Our target is D-glycero-alpha-D-manno-heptose-1,7-bisphosphate 7-phosphatase from Microbacteriaceae: MTCSEGPQVPWCLFLDRDGVINRRIVGDYVRSWEDFEFVEGAVEAIAKLSVIAPKIVVITNQQGVGKELMTAEDLDIIHGLMTSAIAEAGGRVDAILSCTHLAASKCDCRKPSPGLAIQWLSQNLEVDPSMSVMAGDSDSDIVMARNLASAVGGCEAVAIGKDIGVDADFSYDSLEMMASDLAWASGRV

We start from this 64-residue minibinder: MIKRLKKNPFEILEQEKSNDFSKAIIRLKLKGEDEVIEIRGSDLTESEQTELALEIYKYYKKNQ

This is the structural model for those sequences.
């Protein structure tokens, strides 16, 4: 890399949780830590991403809370244990933002709305929001990236896995593969 | 209040941050006025919370 030796302007990597960090449960929700299983390589991937991204923020739709299948406190326990396990491995998650509404409520926080990201960015003004990256395993994550880009001037969309039917800027089979390739981070490192 | 922020320069003095924006508190001052205005996310609808967040971004970043 040539000569841009000053500090990088802080930017944020937004990550989906289900299907990216932890395995999805078919037809159900992760309701407790006993249900939570890291995707193979995800913890190590987050450790690598922590060196690359100045901020790592998880954005997750958790309709199980709105359906009263679990409580907000249950979700907080899961997220506390998740972040502790990631920290033990040398990684970092700077914030976890959850939409707990029913999909039918048409709230402003459920992906593909960029509302949670916009709210976090407004509280972290040192971060350049136009340099954002969103990585996720579903169409709603990619559409969220596009909606955020429209609002703040830019956001790269990274598809994880093979089930995405909309165009992304980059695609990888897993978070581990994304963490091993720096093409998506070009201009940010 | 958001309409005043769209029309008037302001300065953010302090933010009590929260991952749940309904629990956030923002203290700001309209330029030319001495009074500190406190905006609590809990006093806003979800749509207003997002709108406020966007106005903070638009104004602050464009005037940096």
């Amino acid at each position: 890399m040539t000569c841009s030796e000053g500090p990088q302007v802080p930017w944020c990597l937004f990550l989906d949780r289900d299907g990216v960090i932890n395995r999805r449960i078919v037809g159900d929700y992760v309701r407790s830590w006993e249900d939570f299983e890291f995707v193979e390589g995800a913890v190590e991937a987050i450790a690598k991403l922590s060196v690359i991204a100045p901020k790592i923020v998880v954005i997750t739709n958790q309709q199980g809370v709105g359906k009263e299948l679990m409580t907000a406190e249950d979700l907080d326990i899961i997220h506390g244990l998740m972040t502790s396990a990631i920290a033990e491995a040398g990684g970092r998650v700077d914030a976890i933002l959850s939409c707990t509404h029913l999909a039918a409520s048409k709230c402003d926080c459920r992906k593909p709305s960029p509302g949670l990201a916009i709210q976090w960015l407004s509280q972290n003004l040192e971060v350049d929001p136009s340099m954002s990256v969103m990585a996720g395993d579903s169409d709603s994550d990619i559409v969220m990236a596009r909606n955020l880009a429209s609002a703040v001037g830019g956001c790269e969309a990274v598809a994880i896995g093979k089930d995405i039917g909309v165009d992304a800027d980059f695609s990888y089979d897993s978070l581990e593969m994304m963490a091993s390739d720096l093409a998506w981070a070009s201009g940010r490192v | 209040m958001i309409k005043r922020l769209k029309k008037n320069p302001f300065e953010i003095l302090e933010q009590e941050k929260s991952n749940d924006f309904s629990k956030a508190i923002i203290r700001l001052k309209l330029k030319g006025e001495d009074e500190v205005i406190e905006i609590r996310g809990s006093d806003l609808t979800e749509s207003e919370q997002t709108e406020l967040a966007l106005e903070i971004y638009k104004y602050y970043k464009k005037n940096q």

Every structure and outcome here is computed rather than measured.

Once T50A is in the binder's second helix, predicted affinity is about unchanged. Threonine hydrogen-bonds to target Q119, whereas alanine rests against target I118 and A151 in a shifted pose. Nonpolar contact may compensate for the lost bond. We keep the starting design as the parent, the design we mutate next.

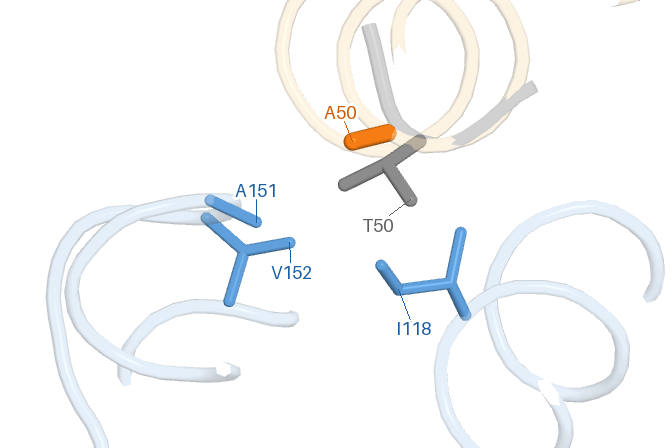
T50A near target I118, A151 and V152, with the old binder laid onto the new pose, the old side chain gray, the new orange and the target blue. Dashes in these pictures mark polar contacts in a single prediction; the text counts only contacts that most of the models share.

Following N19D in a loop, with Q49R and L54M in helix 2, predicted binding is enhanced. D19 keeps the contact with target L97 and adds A95, while M54 extends from target I118 to A151. R49, like the glutamine, only grazes target Q119. Broader packing may help, though we cannot credit any single mutation. This variant becomes the parent.

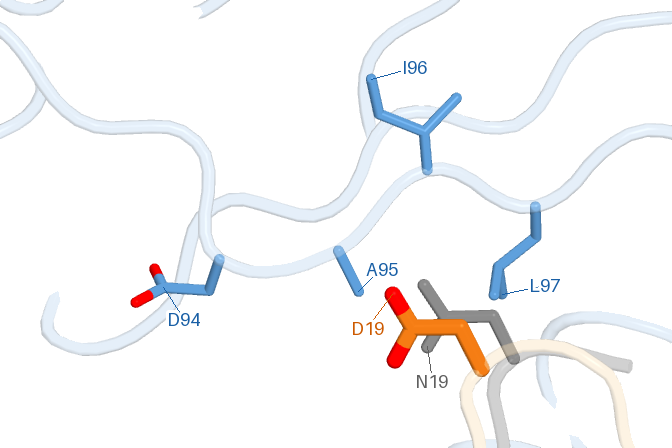
N19D beside target D94, A95, I96 and L97.

Next comes R49I, a large predicted regression from the parent. The binder no longer has a reliable placement on the target. Arginine's marginal contact with target Q119 does not explain so large a loss.

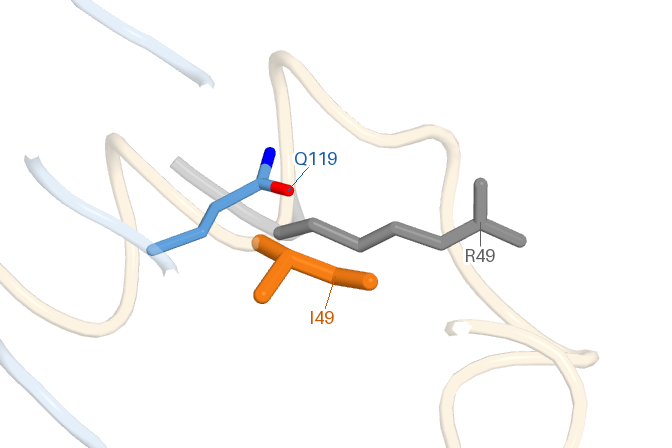
R49I near target Q119, laid onto the parent's pose.

The loop mutation A24R, together with R49N and A53K, seems to hurt modelled binding badly. No convincing complex emerges. Binder A53 sits against target I118 and Q119, where lysine may not fit, but losing R49 could also be responsible.

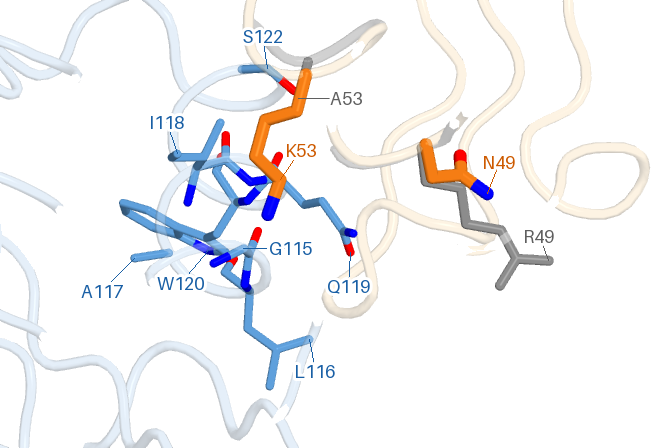
A53K and R49N on the parent's pose, near target I118, Q119 and S122.

For the Y57A variant, predicted binding is on par with the parent's. This helix 2 tyrosine lies against target P129 and V152, while alanine touches S122 instead. Other contacts rearrange, with binder I12 reaching target L125, which may offset losing the ring. We keep tyrosine.

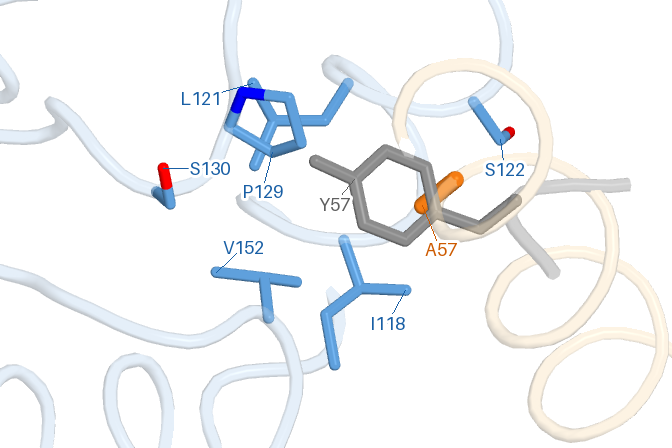
Y57A among target S122, P129 and V152.

Against the parent, R49S is computed to be far worse. Again, a faint contact with target Q119 gives way to an uncertain placement. Glutamine and arginine both support a bound pose, so perhaps this position needs a long, polar, helix-friendly residue, which neither serine nor isoleucine is.

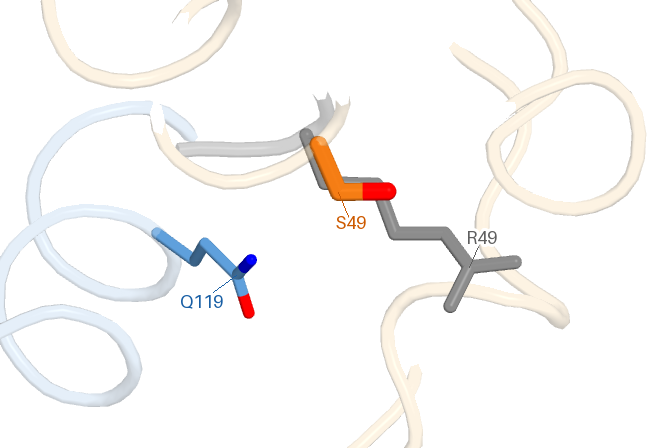
R49S beside target Q119.

Once E16D is in the binder's first strand, expected affinity is much higher. Both acids barely reach target Q123, but their neighbors change. Binder Q15 gains a hydrogen bond to Q123, and binder D19 now touches and hydrogen-bonds to target W120. Meanwhile, binder K17 loses its bond to the Q123 backbone, and some contacts with target L125 disappear. The shorter side chain may act indirectly, by resettling the adjoining loop. We carry E16D forward.

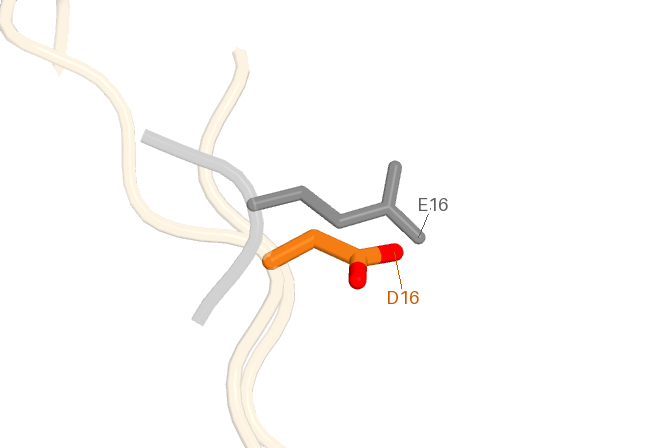
E16D, with no target residue close enough to be drawn.

Following E46F in helix 2, modelled binding improves. Glutamate lies against target H101, D108 and C109 and hydrogen-bonds to Q119. Phenylalanine leaves H101, keeps D108 and C109, and spreads over target G115, L116 and Q119, bonding to Q119 through its own backbone. The ring probably suits this partly nonpolar surface, and removing a negative charge beside D108 may also help. This is our new parent.

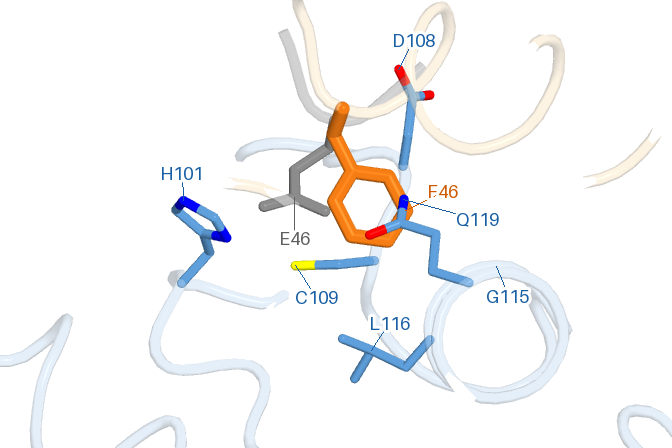
E46F among target H101, D108, C109, G115, L116 and Q119.

Now take F46L, a steep predicted step down from the parent. Leucine touches target H101 and C107, giving up the ring's contacts and the backbone bond to Q119. Hydrophobicity alone is apparently insufficient, and a broad, flat side chain seems to matter.

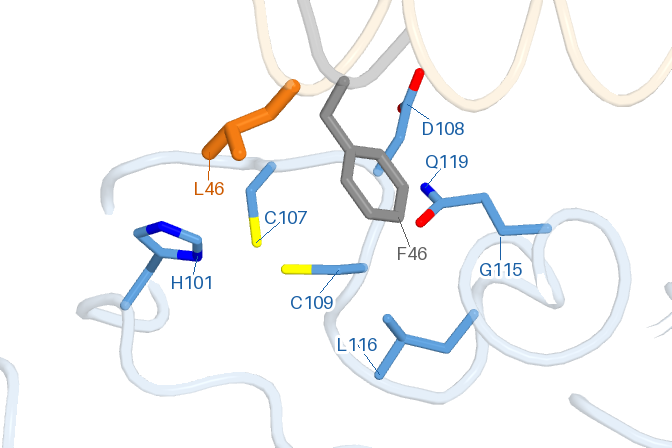
F46L near target H101, C107, D108, L116 and Q119.

Combining F21Y in the loop with M54G and Y57M appears to hurt predicted binding severely. Y21 retains the contacts with target Q119 and Q123. M57 still meets target P129 and V152 and adds L121 and S122, but lacks tyrosine's hydrogen bond to the V152 backbone. G54 loses target A151 and nearly loses I118. Glycine also tends to destabilize helices, making it a plausible but unproven cause.

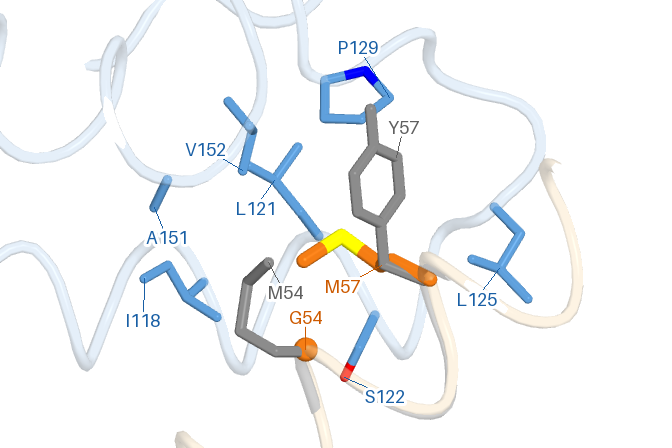
Y57M and M54G near target I118, P129, A151 and V152.

For the variant with F46A, R49K and Y60W, all in helix 2, expected binding is far weaker than the parent's. Its position on the target is unresolved. Alanine removes the ring covering target G115 and L116, lysine alters a contact with Q119, and tryptophan adds bulk where tyrosine meets L125. We cannot separate these effects.

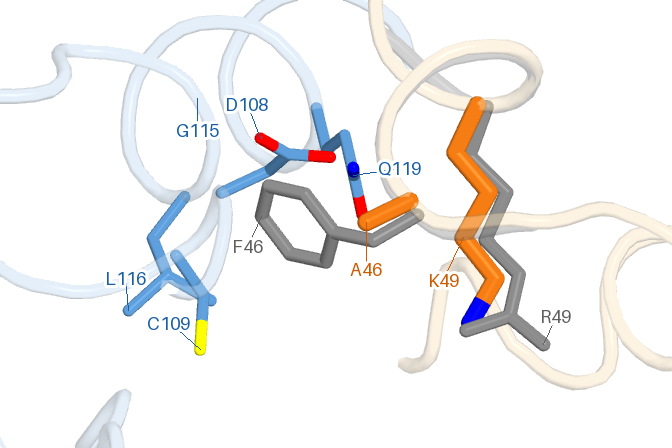
F46A and R49K on the parent's pose, near target D108, L116 and Q119.

Compared with the parent, A24G comes out far worse in the prediction. Alanine only brushes target Q123, and glycine makes no consistent contact, while binder Q15 loses its hydrogen bond to Q123. Extra flexibility may unsettle the loop.

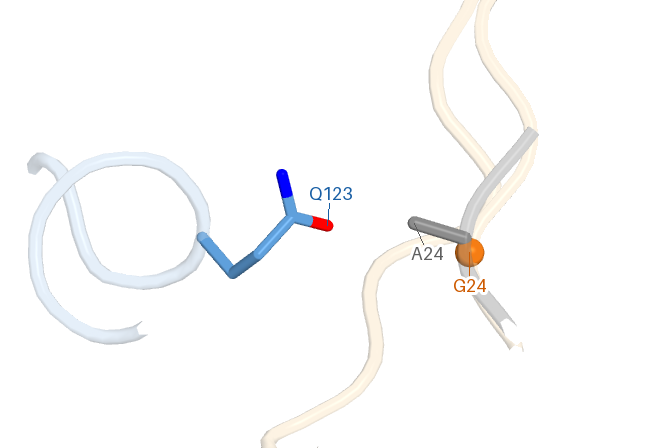
A24G beside target Q123.

Once D19P, T50R and M54Q are in the sequence, predicted affinity falls sharply, and no dependable pose remains. Proline cannot reproduce aspartate's hydrogen bonds to target W120 and N124. Arginine may crowd target I118 and Q119, and glutamine brings a polar group to the nonpolar I118 and A151. Any of these could contribute.

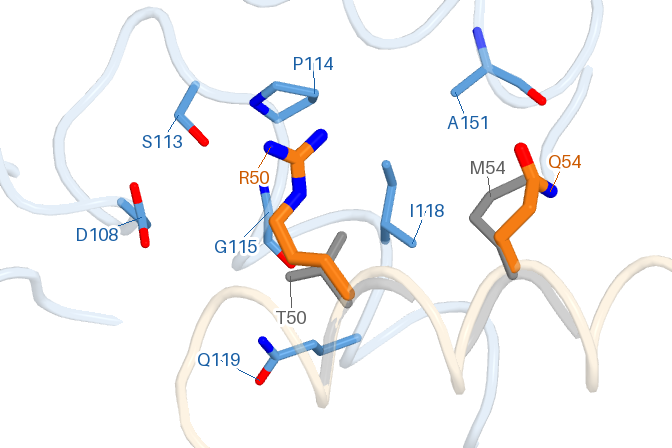
T50R and M54Q on the parent's pose, near target I118, Q119 and A151.

Following F46L, A53M and Y57L, computed binding is greatly reduced, with no clear docking arrangement. F46L is costly even alone. Methionine may also crowd target I118 and Q119, and leucine cannot supply tyrosine's bond to the target V152 backbone.

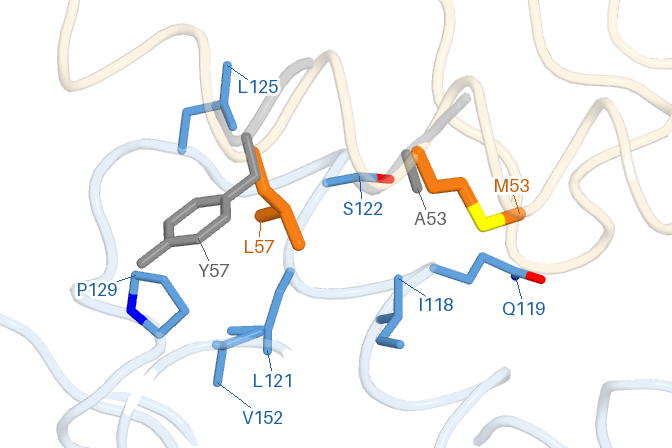
Y57L and A53M near target I118, Q119, P129 and V152.

Then there is K17Q in the loop, a large predicted regression. Glutamine keeps lysine's contact with target Q123 and adds a hydrogen bond to its backbone. Binder Q15 and D16 also gain bonds, but S18 loses its bond to target Q123, and D19 its bond to target N124. These exchanges do not readily explain the size of the drop.

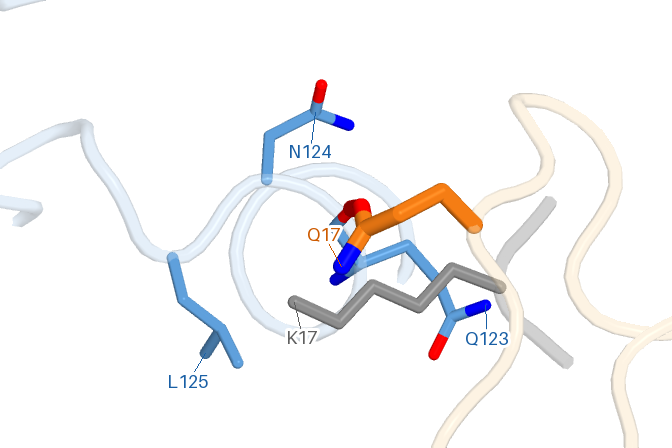
K17Q beside target Q123, N124 and L125.

The best design overall carries E16D, N19D, E46F, Q49R and L54M. Its interface is confidently modelled, and it is predicted to bind far better than the start: MIKRLKKNPFEILEQDKSDDFSKAIIRLKLKGEDEVIEIRGSDLTFSERTELAMEIYKYYKKNQ

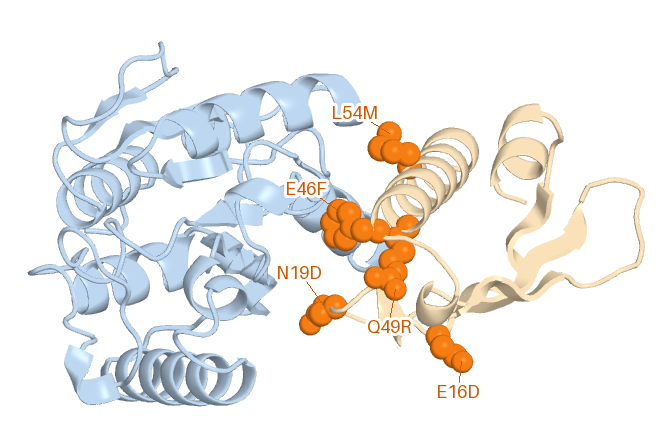
The whole final complex, with the target pale blue, the binder pale orange and side chains that differ from the start as orange spheres.

So what does this target want? Along the binder's second helix, the predictions favor an aromatic ring at 46, covering target D108, C109, G115, L116 and Q119. They also favor keeping arginine at 49, despite its modest contact. Small residues at 50 and 53 and a nonpolar one at 54 appear to suit the surface around target I118, although that evidence comes mostly from combined mutations. Tyrosine at 57 reaches target P129 and V152, but alanine does about as well in an earlier parent.

In the binder's strand and loop, the predictions favor aspartate at 16, lysine at 17 and alanine at 24, with Q15, S18 and D19 hydrogen-bonding around target W120, Q123 and N124. They argue against leucine at 46, isoleucine or serine at 49, glutamine at 17 and glycine at 24, and against assuming that a residue with little target contact is free to change.